Designing an antibody Fv against oxaloacetate tautomerase

The target is a bacterial oxaloacetate tautomerase: MPLTHISMRQGKSEAYRQAIFDSLCRALHETFGVPEDNQFMTIHEHAPGNFRYGPSYLGIQRSDDLLFIQITANNTRTIEQKQALYRRIQGLLSESPGVRPEDVFINLIEVEKENWSLGNGMAQYA

The starting Fv, numbered sequentially along each chain: VH: QVQLVQSGAEVKKPGASVKVSCKAFGYTFTSYNIHWVRQAPGQGLEWVGWINPHLDVTNYAQKFQGRVTMTRDTSISTAYMELSRLRSDDTAVYYCARRGKWYGRLDIWGQGTMVTVSS VL: DIQMTQSPSSVSASVGDRVTIACRASESIVKLLNWYQQRPGKAPQLLIYAASTLHSGVPSRFSGSGSGTDFTLTINSLQPEDFATYYCQQSLVGSRTFGGGTKLEIK

Here is the predicted structure of the unmutated complex.
Amino acid sequence: MPLTHISMRQGKSEAYRQAIFDSLCRALHETFGVPEDNQFMTIHEHAPGNFRYGPSYLGIQRSDDLLFIQITANNTRTIEQKQALYRRIQGLLSESPGVRPEDVFINLIEVEKENWSLGNGMAQYA
Amino acid sequence: QVQLVQSGAEVKKPGASVKVSCKAFGYTFTSYNIHWVRQAPGQGLEWVGWINPHLDVTNYAQKFQGRVTMTRDTSISTAYMELSRLRSDDTAVYYCARRGKWYGRLDIWGQGTMVTVSS
Amino acid sequence: DIQMTQSPSSVSASVGDRVTIACRASESIVKLLNWYQQRPGKAPQLLIYAASTLHSGVPSRFSGSGSGTDFTLTINSLQPEDFATYYCQQSLVGSRTFGGGTKLEIK
């Protein structure tokens, strides 16, 4: 069960943003086994003054096309699956909508299953 | 019937360019990426690159950077691969293939286009 | 790039035999591994995707297994039409690397 937040600069088309959703959906399905109907995502667009990043931290040359991708998921995956997820997200985003590898920034947050309420005030995974 | 139909064989001299076409039938052309894969005589499969025909985004194998250009014409559901500054070791069958929705699989292949580079 | 190593490079077998072909990735690709069959003079055809899922129309004598770095293609009860070259291919990253191929010859 993932919840995904994507933060980016404003100014990209709806087609560009839909491609981001589709690529993340495919990556989570293929590497984490997440069903297609279990995809919960938001894109947050920011004005230039509200978007800051390290342009060369760790020798990675980033641009204003940078995506901050924060994924909250259950702590049930192996290190190999997590590493594959990062690689697959980058690969699919490079295919559609064409994001450079240097502009794909991923933070995975792992939580216990009991930390979800998916609706109706229930803890569906507890 | 879902299929990819490629242009006919080409014979070229070293230094020339070749442009191979790949016409899609039976599916929505812009919904699937097209990959190009080549095979020299008696050799294995070598990935050349891909194009996203909806967004006109491309990615090329490092070996072909600067020599290959992939384009498309969405009005006739056709992808193109152009390879320039041809050398004799570019002699190969060039395939186009459609990437399926899941797992990066190449689920539909064109028949191949033989490109022969000889002096 | 992820290097894909196939073994053996060729194998001779008789009709009815069980044949196993190996594919190894230089790093974990989880289950993002596809198999293709190429008959002499023909384009490749998708055989198996996601390591173990048979493509539509593929006979049940074909099977795939493995995850991570080590994968196998198995052909049970080899038939004359299975005489072909088989390629594995990783699909985790955008540079779609193929294995070197395994030529299956009927003895």

All structures and effects on binding here are computed predictions, not laboratory measurements.

1. After VH W102H, VL S91K and VL L92V, the binder shows a large predicted loss in affinity relative to the start, which remains the running best. VH W102 lies against target R26, H29 and E36, while the backbones of VL S91 and L92 hydrogen-bond to target R88. The variant cannot be placed reliably. Smaller side chains may cover too little, and lysine may be unwelcome beside an arginine.

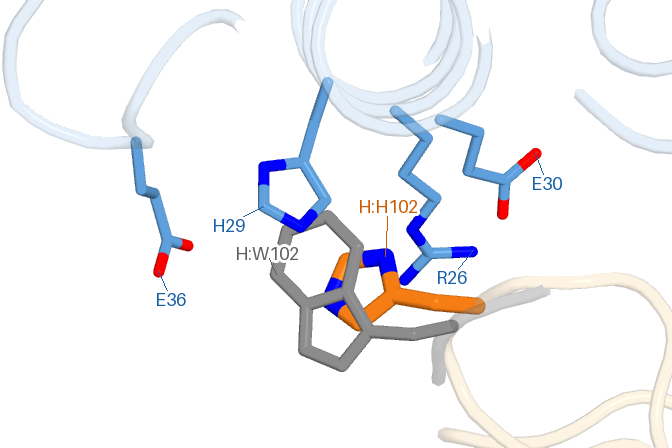
VH W102H overlaid on the earlier pose, with the old side chain gray, the new one orange, and target R26, H29, E30 and E36 blue. Dashes in these pictures mark polar contacts in a single prediction; some don't hold up in repeat predictions, and the text doesn't count them.

2. Introduced together, VL L32T and G94T are predicted to impair binding severely. VL L32 rests against target E30, and VL G94 only grazes target E95. No dependable pose emerges, so shorter reach at the first position and crowding at the second are only possibilities.

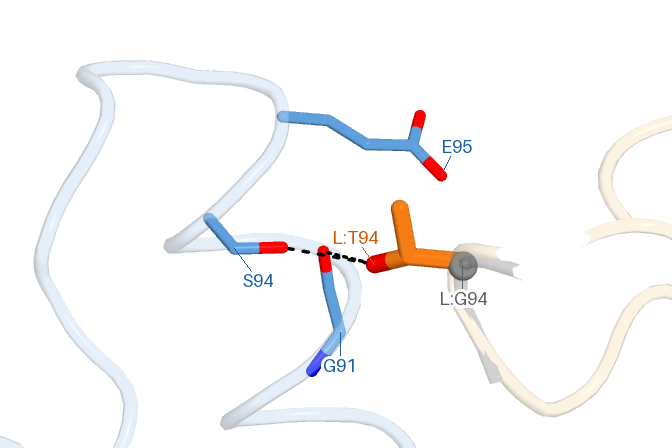
VL G94T beside target G91, S94 and E95.

3. Once VH W102Q and VL V93L are in, the Fv is modelled as a much weaker binder. VL V93 has only marginal contact with target R87, whereas VH W102 spreads its ring across target R26, H29 and E36. Losing that ring is a plausible cost, though the new contacts are uncertain.

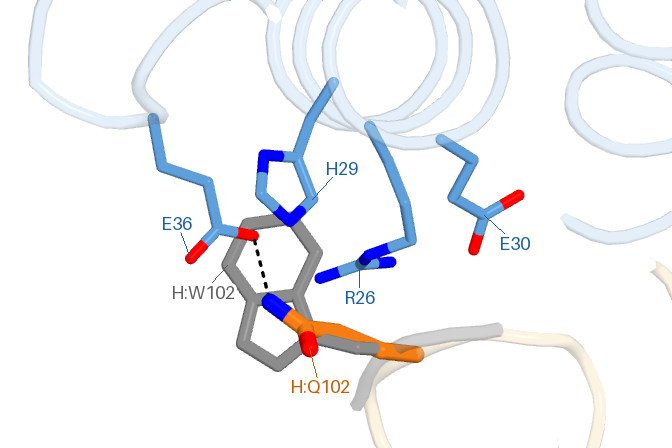
VH W102Q with target R26, H29, E30 and E36.

4. After VH G104R, VL V30P and VL L92I, computed affinity falls far below the running best. VH G104 sits near target E30 and R88, and both VL residues touch target A84. Arginine could crowd the glycine site and proline could distort its loop, but there is no trustworthy pose to check either idea against.

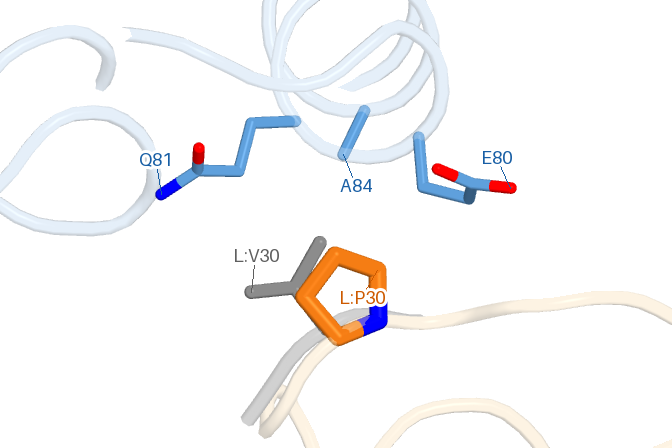
VL V30P overlaid on the earlier pose, near target E80, Q81 and A84.

5. In this binder, VH K101Y and VL S91Y are expected to impair binding greatly. VH K101 merely brushes target R26, and VL S91 holds target R88 through its backbone. The variant's placement is unresolved, but a bulky ring replacing the small serine might displace that backbone.

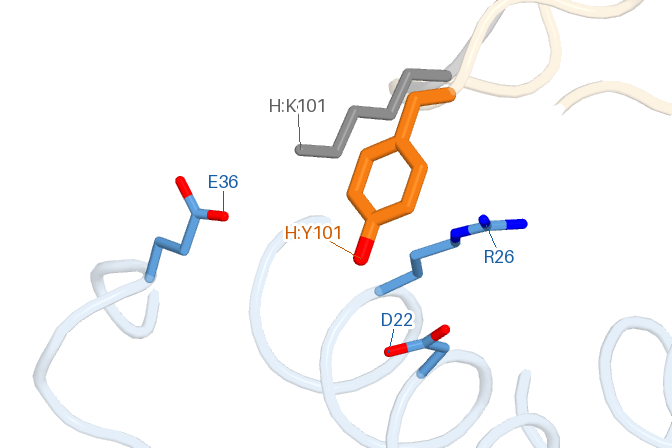
VH K101Y near target D22, R26 and E36.

6. With VH L55F, VH G104E and VL L32D, the Fv becomes a far weaker binder in the prediction. VH L55 touches target P97, while the other two positions lie by target E30. Adding carboxylates around a glutamate could be repulsive, although no reliable pose shows it.

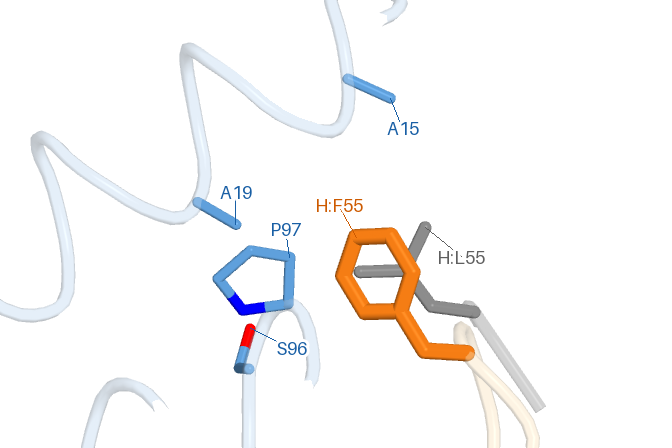
VH L55F with target A15, A19, S96 and P97.

7. After VH N33I and R99E, the binder shows a large predicted gain in affinity and becomes the running best. VH I33 settles against target E95, which the asparagine hardly reached. VH E99 removes a positive charge from beside target R26 and R88, but turns a salt bridge with target E95 into a like-charge approach. VH N52 also loses its hydrogen bond to target S96. Better packing, relief of repulsion between arginines, or both presumably outweigh these costs.

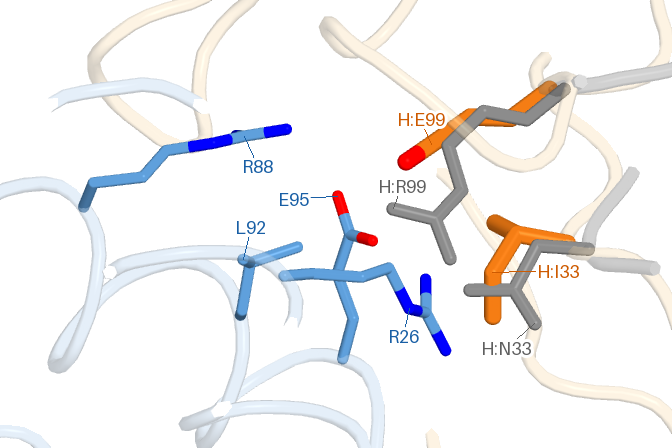
VH R99E and N33I among target R26, R88, L92 and E95.

8. Added to this new running best, VH Y103H and VL L92D sharply impair predicted binding. VH Y103 lies along target H29 and E30, and VL L92 against target A84, R87 and R88. The variant has no convincing pose. Aspartate might seem suited to those arginines, but leucine's nonpolar contact may matter more.

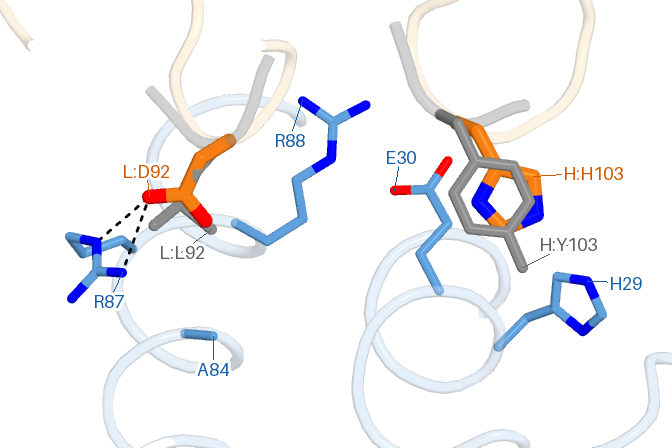
VH Y103H and VL L92D with target H29, E30, A84, R87 and R88.

9. Once VH V57W, VH W102Q and VL L32H are introduced, the Fv is predicted to be a weaker binder. VH W57 keeps contact with target G98 and hydrogen-bonds to the backbone of target S94, while VL H32 adds a hydrogen bond to target E30. VH Q102 bonds to target E36 but gives up the tryptophan's broad packing, for which the new polar contacts may be poor compensation.

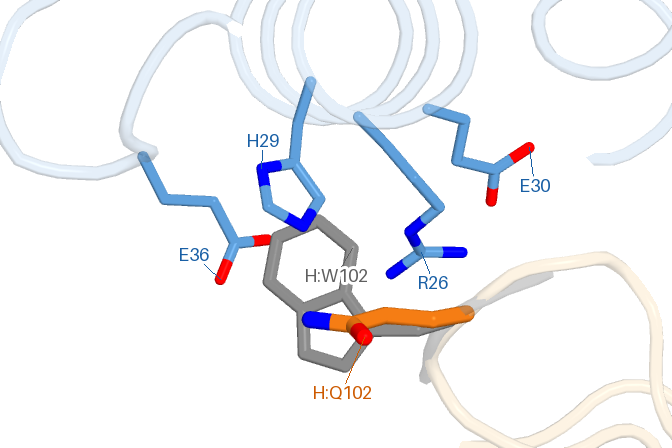
VH W102Q beside target R26, H29, E30 and E36.

10. After VH G104N and VL R96L, modelled affinity drops relative to the running best. VH N104 hydrogen-bonds to target R88 and E95, and VH E99 gains a salt bridge to target R26. VL L96 loses the arginine's bridge to target E95, along with its like-charge approach to target R88. These mostly favorable-looking changes do not explain the loss.

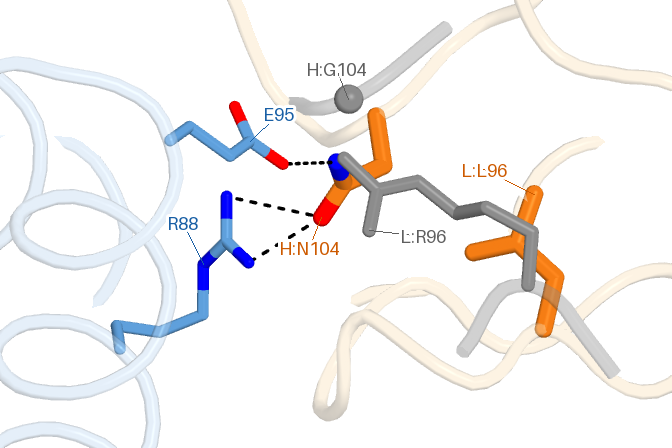
VH G104N and VL R96L with target R88 and E95.

11. Together, VH L55H and VL L32D are computed to impair binding. VH H55 touches target P97 just as leucine does. VL D32 forms a salt bridge with target R88 but also presses its charge against target E30, so a neutral side chain may suit this spot between opposite charges better.

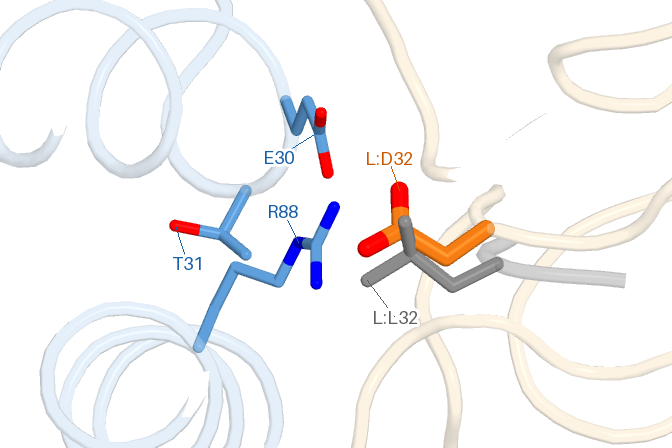
VL L32D near target E30, T31 and R88.

12. With VH L55F and VL R96V, the Fv becomes a tighter binder in the model, and both edits are carried forward. VH F55 extends beyond target P97 to the helix residues A15, Y16 and A19, a largely nonpolar patch suited to an aromatic ring. VL V96 makes no lasting contact, shedding both the salt bridge to target E95 and the like charge near target R88. Either edit could contribute, and the result suggests that round 6 suffered from the phenylalanine's companions or its earlier background.

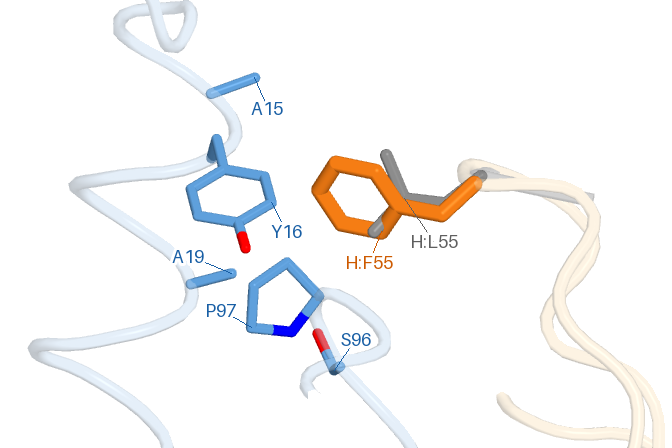
VH L55F with target A15, Y16, A19, S96 and P97.

13. After VH Y103F, VL G94A and VL S95P, the binder gains predicted affinity and takes over as the running best. VH F103 loses the hydrogen bond to target H29 but keeps the ring contacts with target H29 and E30 and the backbone bond to the latter. Neither VL position holds the target before or after. Alanine and proline may stiffen their loop, but the contacts alone do not account for the gain.

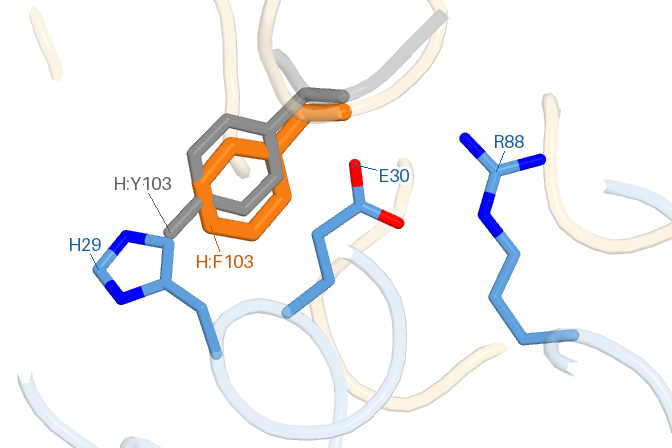
VH Y103F beside target H29, E30 and R88.

14. Introduced into this binder, VH I33Y, VH W102Q and VL L92R are predicted to impair binding heavily. They replace side chains that lie against target E95, the patch around target H29, and target A84 and R88, respectively. The new arrangement is uncertain, though lost packing and an arginine facing target R88 are both plausible liabilities.

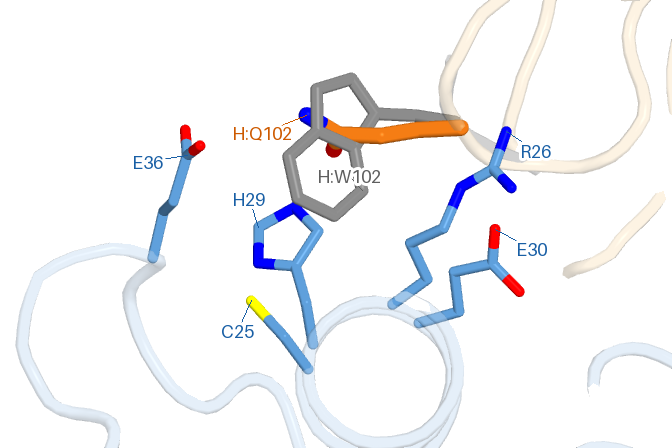
VH W102Q overlaid on the earlier pose, with target C25, R26, H29, E30 and E36.

15. Once VH F55L and F103Y restore the starting residues, the Fv is expected to be a weaker binder. VH L55 retains target P97 but no longer reaches target A15, Y16 or A19. VH Y103 makes the same contacts as phenylalanine, without recovering its hydrogen bond to target H29. The lost helix contact is the more visible explanation, although neither edit is tested alone.

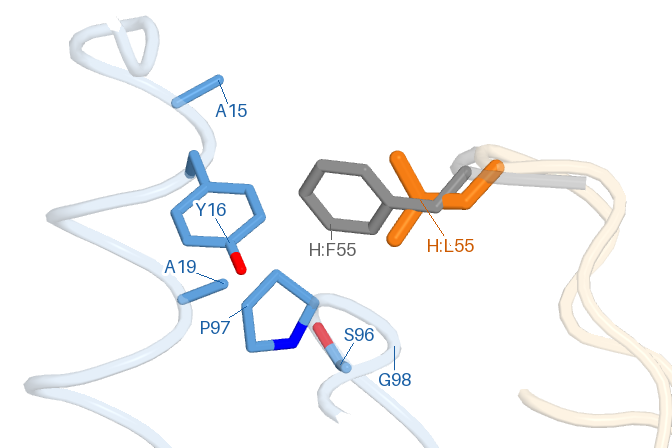
VH F55L with target A15, Y16, A19, S96, P97 and G98.

16. After VH K101D and VL L92Y, the binder shows a large loss in computed affinity. In the running best, VH K101 makes a salt bridge to target E36 and a backbone hydrogen bond to target R26, and aspartate keeps neither. The Fv adopts a different pose, with VL Y92 against target R17 and E45 instead of A84 and R88. Charge reversal and added bulk may each disfavor the original fit.

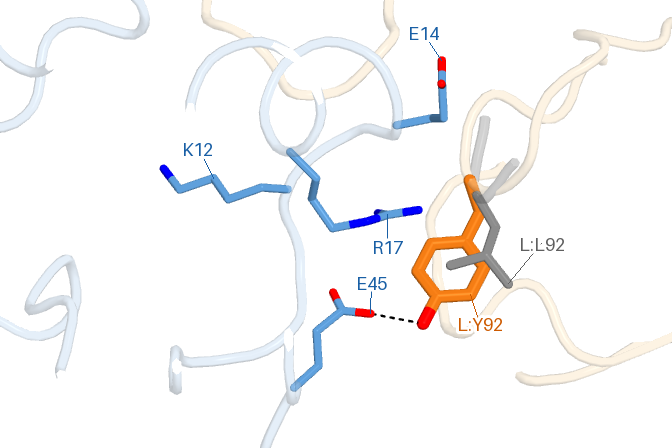
VL L92Y with the old binder overlaid on the new pose, near target K12, E14, R17 and E45.

17. Taken together, VH E99R and W102L have essentially no effect on predicted binding, so the running best stands. VH L102 touches target R26, H29 and E36 as tryptophan does. VH R99 regains the salt bridge to target E95 and the like-charge approach to target R88, while VH K101 loses its bonds to target R26 and E36. The edits may each be tolerated or may offset one another, which cautions against crediting round 7 to the charge reversal alone.

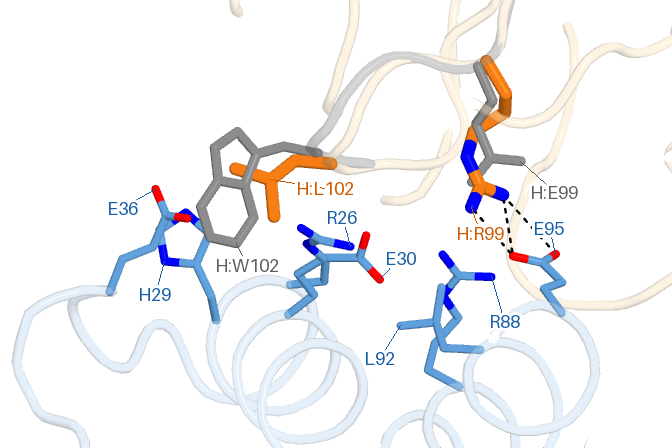
VH W102L and E99R among target R26, H29, E30, E36, R88, L92 and E95.

The best design overall comes from round 13 and is predicted to bind far better than the start, with a confidently modelled interface. It carries VH N33I, L55F, R99E and Y103F, plus VL G94A, S95P and R96V: VH: QVQLVQSGAEVKKPGASVKVSCKAFGYTFTSYIIHWVRQAPGQGLEWVGWINPHFDVTNYAQKFQGRVTMTRDTSISTAYMELSRLRSDDTAVYYCAREGKWFGRLDIWGQGTMVTVSS VL: DIQMTQSPSSVSASVGDRVTIACRASESIVKLLNWYQQRPGKAPQLLIYAASTLHSGVPSRFSGSGSGTDFTLTINSLQPEDFATYYCQQSLVAPVTFGGGTKLEIK

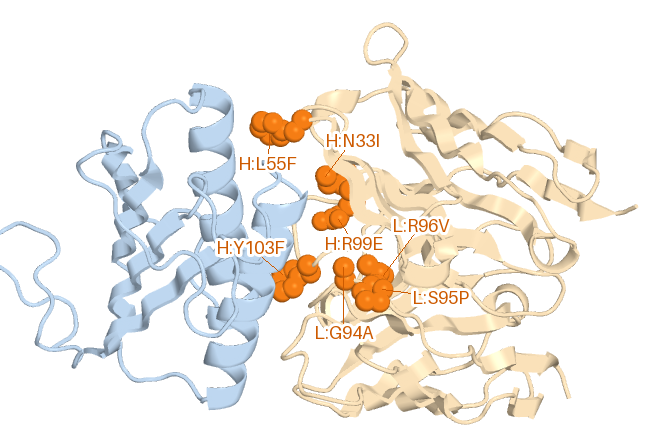
The final complex, with the target pale blue, the binder pale orange and side chains that differ from the start as orange spheres.

The predictions favor nonpolar packing against this target, even around its charged residues, though every preference is inferred from grouped edits. On VH, that means isoleucine at 33 and tryptophan at 50 against target E95, phenylalanine at 55 spanning target A15, Y16, A19 and P97, and phenylalanine at 103 on target H29 and E30. VH 102 appears to need a sizeable hydrophobic side chain, tryptophan or perhaps leucine. On VL, leucines at 32 and 92 flank target R88, and every variant replacing either fares worse.

The favored design also keeps salt bridges from VH K101 to target E36 and VL E27 to target R87, and the backbone bond from a small VL S91 to target R88. It does without arginine at VL 96, while the best charge at VH 99 remains unsettled. The predictions argue against glutamine or histidine at VH 102, polar residues at VL 32, charge or extra bulk at VL 91 and 92, and replacing the glycine at VH 104. Added hydrogen bonds and salt bridges are no assurance of tighter predicted binding here, especially when packing is given up for them.